# Fitting a helical minibinder to a Diversisporales BTB domain protein

This site poses a mixed chemical problem: its helices expose greasy side chains right beside arginines and lysines. A binder has to cover the hydrocarbon while accommodating the charges. The target is a BTB domain-containing protein from Diversisporales, possibly just one domain of it, and the binder is an 85-residue minibinder with two helices at the interface. Every structure and outcome here is computed, and none is measured.

Target: MSTRQRKNLPSINQRIRKFRVKSSHIGRKLIDGNPITSYLIEKLHLIGYQYYNDKSTSFAELRVEGITRTFWIHKEFLVLQSNFFHEIFNDKNIGTVINITVPSPGTFESILEYLYDGNEEKWYDTFTTENWNSVWENISYLELGSKARAICISFCENQIN

Starting binder: MKIDVAEQGYQVAISDLKEDIEEGEELIEDIEELLESMEDDDDDEEEEEELEEVLEELESQYESMTSFLATLRRRFRRYRRRRRR

The predicted pose of the binder on its target:
């Protein structure tokens, strides 16, 4: 049986590059703490579009003071990315209706959608020179991670520079 | 029946990682075959040595990914036990 040496060489180099990228994603999250949690969040973001604000799959209704609509939420998308929500869902007495107040109701919905789909470009595109401080206040209040803070900081830097 | 979002997330994560590991295993096997064919031909000694270094790196990355999968599967099993109340 002859080997297929020549057929494999160019595709092998491409496959090496692809595998290195995939492997580096597994290791890169050590800076942010738990690599398993980071990998799981990335995979949840792949399916988040199916669940965002979907009543039929939600276990809880979220009401935000200053917003007249309600949100149908799923703790899995929230508790790993927000210490604020992590603490809420640790409460034994939590019911199926959750009421919260945030510093800036007007920028909350775009943050919630980002927590579900992880789409940094879409979320970044909602920032304006008038609202970015409000987004930052919500990020701080909800205790989102360094990724969310970096996106907001990047907007601020790009507007000045 | 309500869909368990966390279970689906784990299933996607495990499935994707298994696919990546299988691709890595196939890649390593193909590189080993290529090296075997180069070993019979002394003209490519420098390229062979570089590819052997790449192979060592890939084998280490493969082992890390399989260990990661085992940890992910254990975390999923623990999740399923806690949910069954």
């Amino acid at each position: 049986m002859s080997t297929r040496q020549r057929k494999n060489l160019p595709s092998i180099n491409q496959r090496i590059r692809k595998f290195r990228v995939k492997s580096s994603h597994i290791g890169r999250k050590l800076i942010d703490g738990n690599p398993i949690t980071s990998y799981l969040i990335e995979k949840l973001h792949l399916i988040g579009y199916q669940y965002y604000n979907d009543k039929s799959t939600s276990f809880a209704e979220l009401r935000v003071e200053g917003i007249t609509r309600t949100f149908w939420i799923h703790k899995e998308f929230l508790v790993l990315q927000s210490n604020f929500f992590h603490e809420i869902f640790n409460d034994k007495n939590i019911g199926t209706v959750i009421n919260i107040t945030v510093p800036s109701p007007g920028t909350f919905e775009s943050i919630l959608e980002y927590l579900y789909d992880g789409n940094e470009e879409k979320w970044y595109d909602t920032f304006t020179t008038e609202n970015w401080n409000s987004v930052w206040e919500n990020i701080s209040y909800l205790e989102l991670g360094s990724k969310a803070r970096a996106i907001c900081i990047s907007f601020c830097e790009n507007q000045i520079n | 029946m309500k869909i368990d979002v966390a279970e689906q997330g784990y299933q996607v994560a495990i499935s994707d990682l298994k696919e990546d590991i299988e691709e890595g295993e196939e890649l390593i096997e193909d590189i080993e075959e290529l090296l075997e064919s180069m070993e019979d031909d002394d003209d490519d000694e420098e390229e062979e040595e570089e590819l052997e270094e790449v192979l060592e790196e890939l084998e280490s990355q493969y082992e890390s990914m399989t260990s990661f999968l085992a940890t992910l599967r254990r975390r999923f099993r623990r999740y399923r036990r806690r949910r069954r109340r």

Each mutant is made from, and compared with, the best design so far, called the parent. Changed residues are always the binder's, and the residues they touch are the target's.

## The basic patch and nearby hydrophobics

The first mutant combines A6S and D20Q. In the parent, A6 rests against target E76 and D20 forms a salt bridge with target K22. The calculation strongly disfavors the pair and finds no reliable binding mode. Losing the charge opposite K22 is a plausible cause, though the serine may contribute.

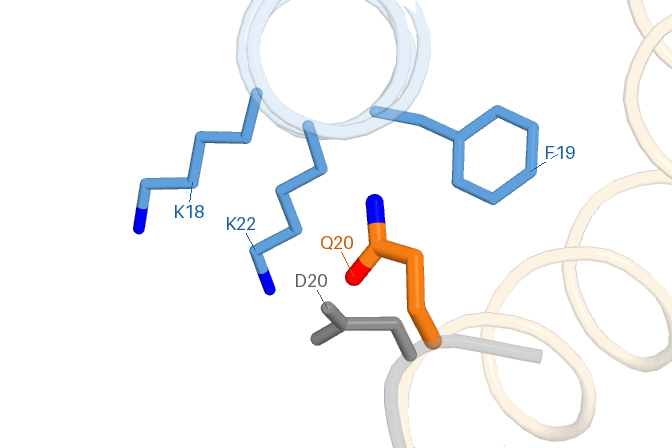
D20Q, overlaid on the parent's pose near target K18, F19 and K22, with the old side chain gray, the new one orange and target residues blue. The close-ups each come from a single predicted structure, whose polar contacts are dashed; the description keeps to bonds found in a majority of the models.

L17K, D30N and Q61I alter residues that respectively cover target Y39, pair with R15 and touch S23. This mutant ranks far lower, with no trustworthy placement. Putting charge on an aromatic contact and removing a salt bridge could each hurt.

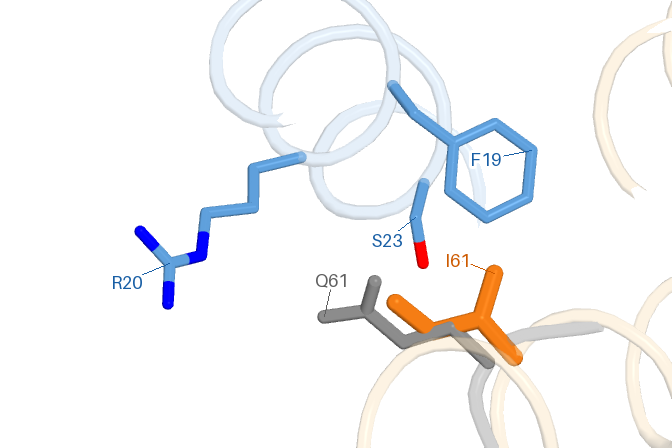
Q61I, overlaid on the parent's pose, with target F19, R20 and S23.

Next come D20G, E57L and Y62L. The two acids pair with target K22 and R20, while Y62 only grazes F19. The predicted effect is negative and the pose uncertain. Glycine removes the partner for K22 and tends to destabilize helices, which may be part of the cost.

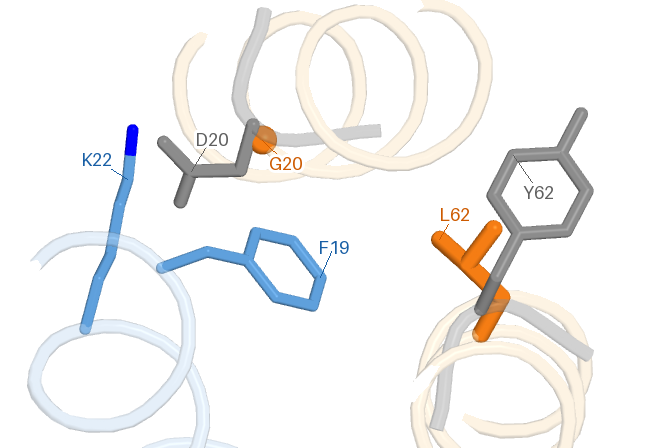
D20G and Y62L with target F19 and K22.

E26D shortens an acid that brushes target R15, and E57R reverses the charge paired with target R20. By the model, this mutant is much less likely to bind, and it has no dependable pose. Repulsion between the two arginines is the natural suspect.

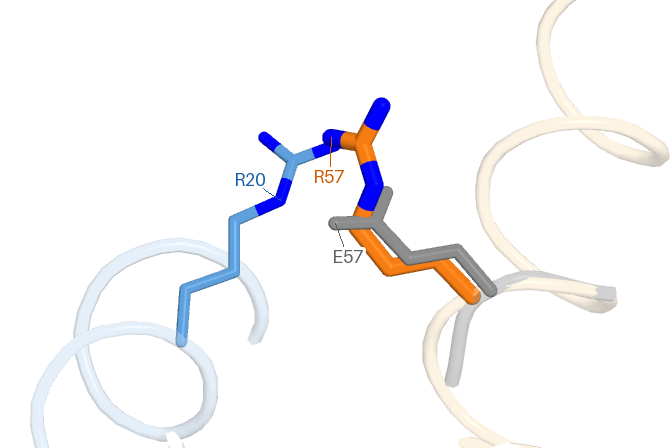
E57R, overlaid on the parent's pose, facing target R20.

L27 lies against target R15 and I16, and L34 skims L9 and I12. Changing them to give L27N and L34I underperforms badly in silico, leaving the complex poorly defined. Asparagine is probably too polar for this greasy stretch.

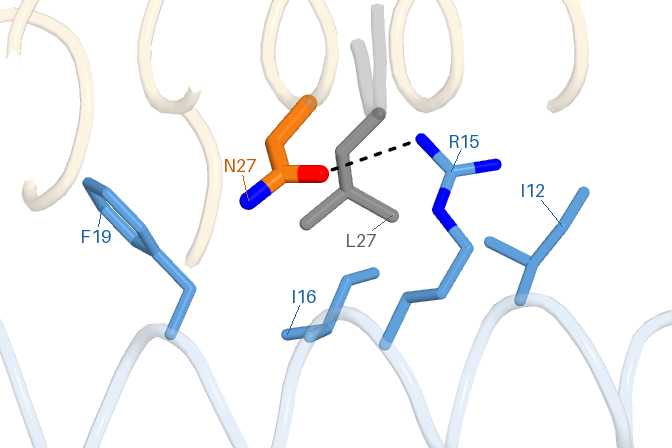
L27N with target I12, R15, I16 and F19.

L27Y revisits that position, joined by I31S, where isoleucine covers target I12 and I16, and E57Q at the R20 salt bridge. The mutant ranks far below the parent and cannot be placed with confidence. Tyrosine may be too bulky here, and serine would leave hydrophobic surface uncovered.

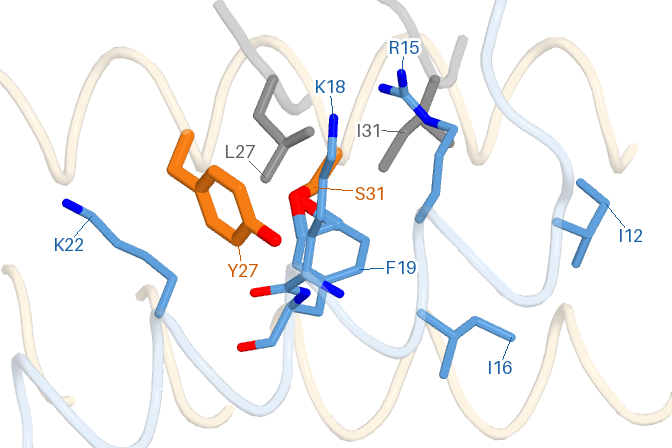
L27Y and I31S with target I12, R15, I16, K18, F19 and K22.

L17Y enlarges the leucine on target Y39, while R75Q replaces an arginine that leans on I36 and hydrogen-bonds to T37. The predicted effect is strongly negative, again without a clear pose. Crowding at Y39 or the shorter reach of glutamine could be responsible.

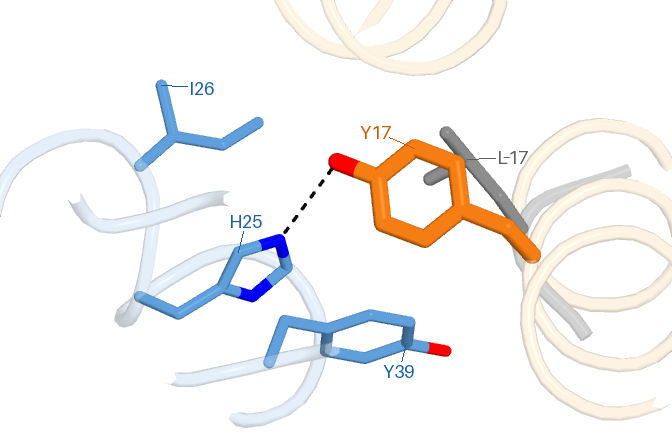
L17Y with target H25, I26 and Y39.

## The binder's N-terminus and the middle of helix 2

D4P removes an acid sitting near the like-charged target E76, and Q61L replaces the glutamine on target S23. This mutant is favored by the calculation and becomes the parent. P4 lightly touches target Y51, and L61 reaches F19 as well as S23. Binder I3 gains a backbone hydrogen bond to target Y51, and binder Q8 bonds to target Q50. Less repulsion and better hydrophobic cover could both help. The earlier Q61I came with two other changes, so it says little about leucine versus isoleucine.

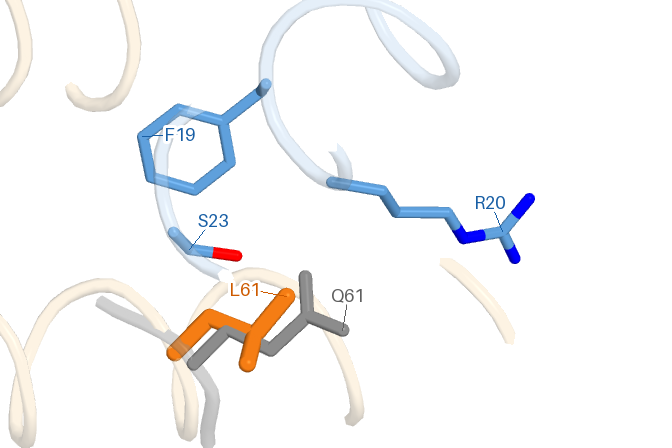
Q61L with target F19, R20 and S23.

Q8F and G24I both add bulk. Q8 contacts target I47 and hydrogen-bonds to Q50 and Y51, while G24 barely reaches F19. The result ranks far lower, with no convincing pose. Either larger side chain may lack room.

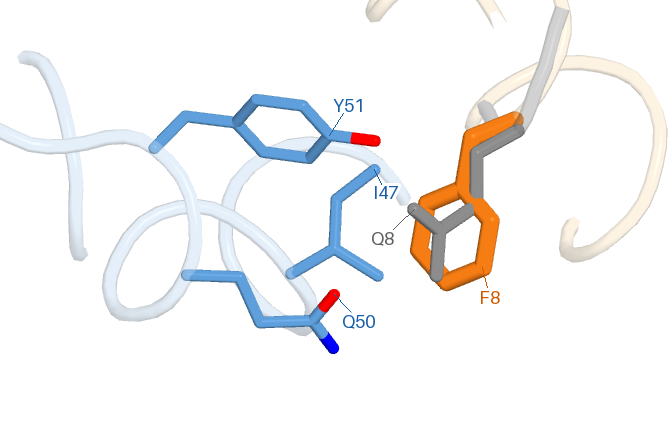
Q8F, overlaid on the parent's pose, with target I47, Q50 and Y51.

Q8A trims the same glutamine, alongside G9V and S64E. G9 is in marginal contact with target L40, K43, L44 and I47, and S64 with I26. The mutant outperforms the parent in silico and takes its place. V9 now nestles against target K43 and L44, A8 just brushes I47 and Y51, and E64 has no consistent partner. Valine filling a gap is the likeliest reason, though it is not tested alone. The hydrogen bonds of Q8 appear dispensable.

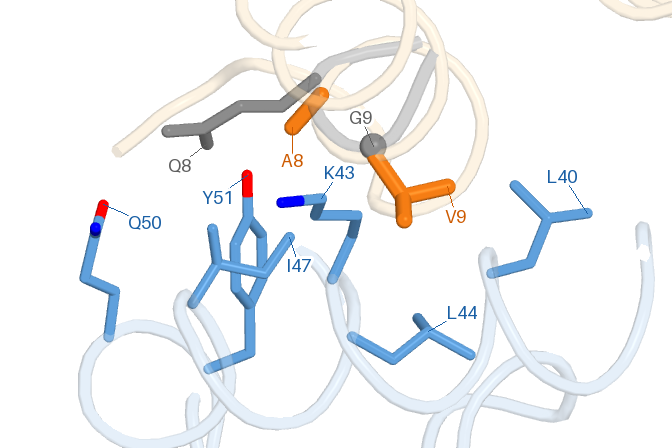
G9V and Q8A with target L40, K43, L44, I47, Q50 and Y51.

## The flanks and the surface around target Y39 and K43

E39Q, E47Q and E57Y neutralize three acids. E39 has no regular partner, E47 grazes target L9, and E57 pairs with R20. The ranking hardly moves, so the parent stays. Q39 remains free, Q47 settles on target L9 and Y57 lies against R20, while other contacts shift both ways. The R20 salt bridge thus seems replaceable, and its loss alone is a doubtful explanation for the earlier setbacks.

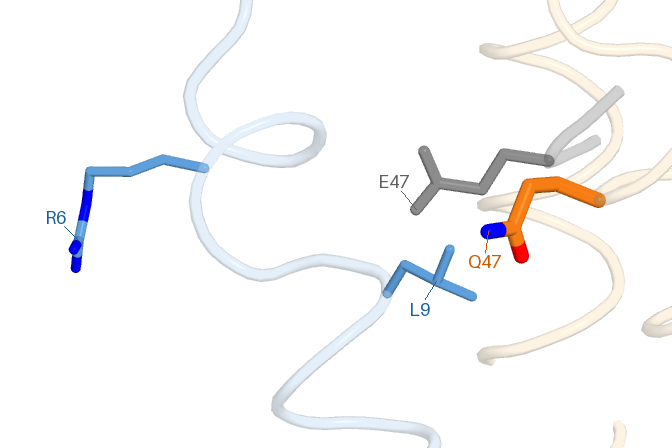
E47Q with target R6 and L9.

Y10R, A13V and L27R change residues that sit on target L40, on Y39 and K43, and on R15 and I16, respectively. Binding becomes much less likely by the model, and no firm pose emerges. R27 would bring positive charge beside target R15, and valine may crowd the close approach at position 13.

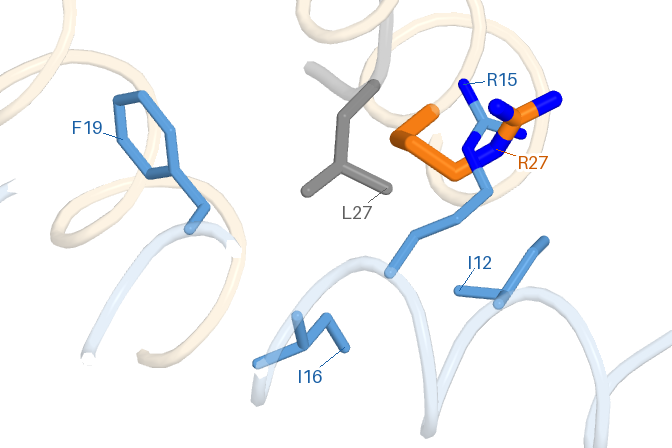
L27R, overlaid on the parent's pose, with target I12, R15, I16 and F19.

D16H replaces the acid paired with target K43, and D44Y a loop residue that skims target R4. The predicted effect is about neutral, and neither change is kept. H16 lies against K43 and hydrogen-bonds to it, while Y44 contacts target M1 and R6. Those additions may be offset by contacts that binder L58 and M65 lose.

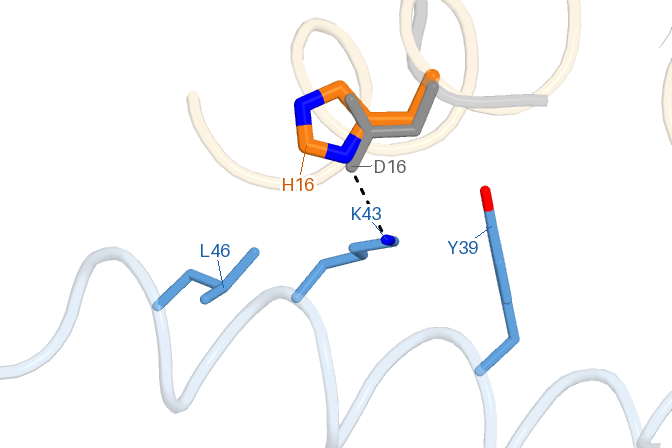
D16H with target Y39, K43 and L46.

D16H returns with F68M, where phenylalanine covers target I26, P35, I36 and Y39. This combination ranks higher and is the new parent. H16 again trades the salt bridge for a hydrogen bond, and M68 keeps the same partners. Binder E23 and L27 gain contact with target F19, while binder Y10, L58 and L61 each lose a contact. Since D16H was neutral in different company, flexible methionine may be the better fit, but the contacts do not settle it.

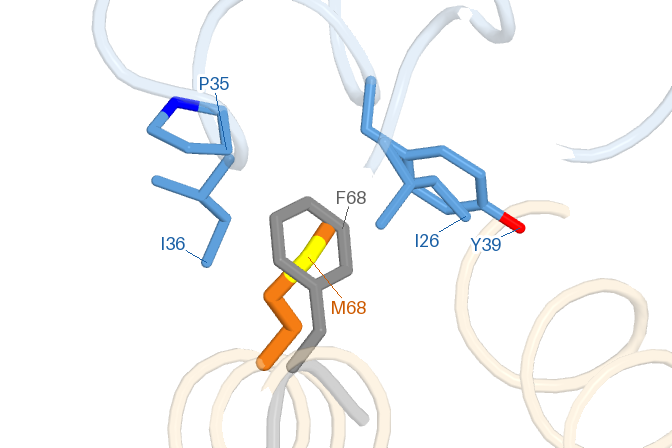
F68M with target I26, P35, I36 and Y39.

## The ends of the helices

K2S removes a lysine that pairs with target D54 and touches Q50 and T57, while V9R replaces the valine on K43 and L44. The mutant is heavily disfavored by the calculation. S2 has no lasting contact, R9 keeps only L44, and binder A13 and D44 lose their bonds to target Y39 and R6. Both the lost lysine and a positive charge beside K43 probably count against it.

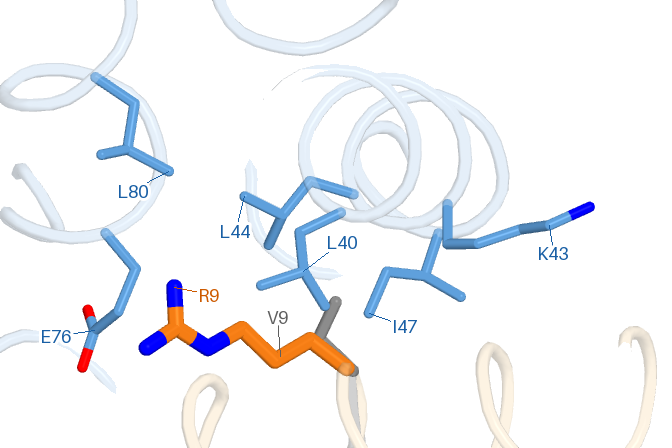
V9R with target L40, K43, L44, I47, E76 and L80.

E64D and L72V shorten a glutamate that brushes target I26 and G27 and a leucine that rests on Y39 and L40. In silico the mutant performs about as well as the parent, which is retained. D64 still grazes I26, while V72 drops out of steady contact and binder A13 and L17 lose backbone hydrogen bonds to target Y39. The contacts do not explain why this costs so little.

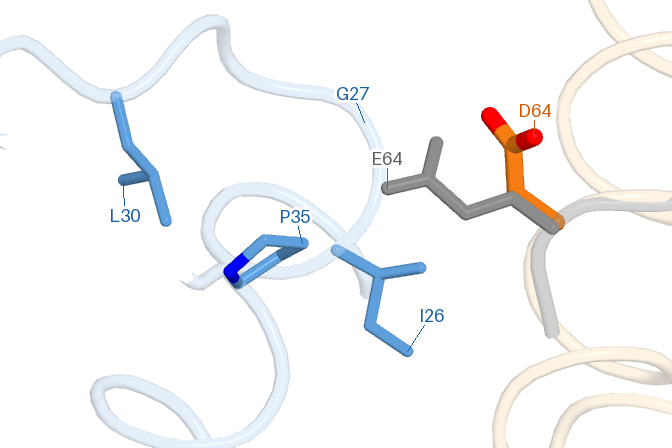
E64D with target I26, G27, L30 and P35.

## What this target wants

The best design carries D4P, Q8A, G9V, D16H, Q61L, S64E and F68M. It ranks far above the start and has a confidently predicted interface.

Final binder: MKIPVAEAVYQVAISHLKEDIEEGEELIEDIEELLESMEDDDDDEEEEEELEEVLEELESLYEEMTSMLATLRRRFRRYRRRRRR

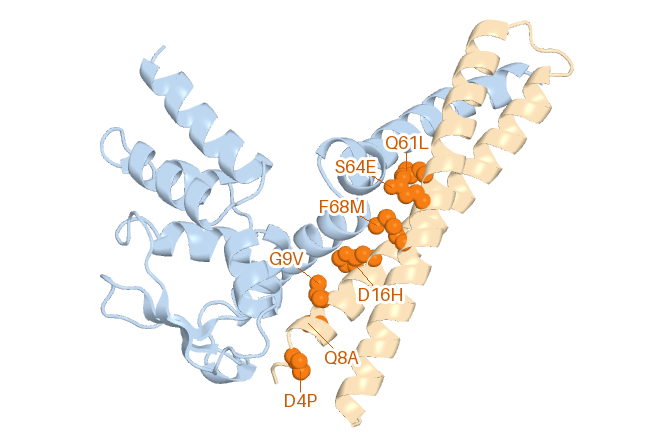
The final complex, with the target pale blue, the binder pale orange and side chains that differ from the start as orange spheres.

The predictions favor medium-sized hydrophobic side chains along the interface. Binder L27, I31 and L34 cover the target's L9 to F19 stretch, L58, L61 and M65 cover target F19 and I26, and L17 and M68 meet target Y39. Binder V5 sits against target Y51 and F77, V9 against K43 and L44, and small A13 close to Y39.

Around the edges, the favored designs keep binder D20 and E23 opposite target K22, D30 opposite R15, and K2 opposite D54. Neutral residues are tolerated at binder positions 16 and 57.

The calculations argue against positive charge near the target's basic residues, polar replacements at binder 27 and 31, extra bulk at 8, 13, 17 and 24, and an acid at 4. Because every mutant combines several changes, these position-by-position preferences remain inferences.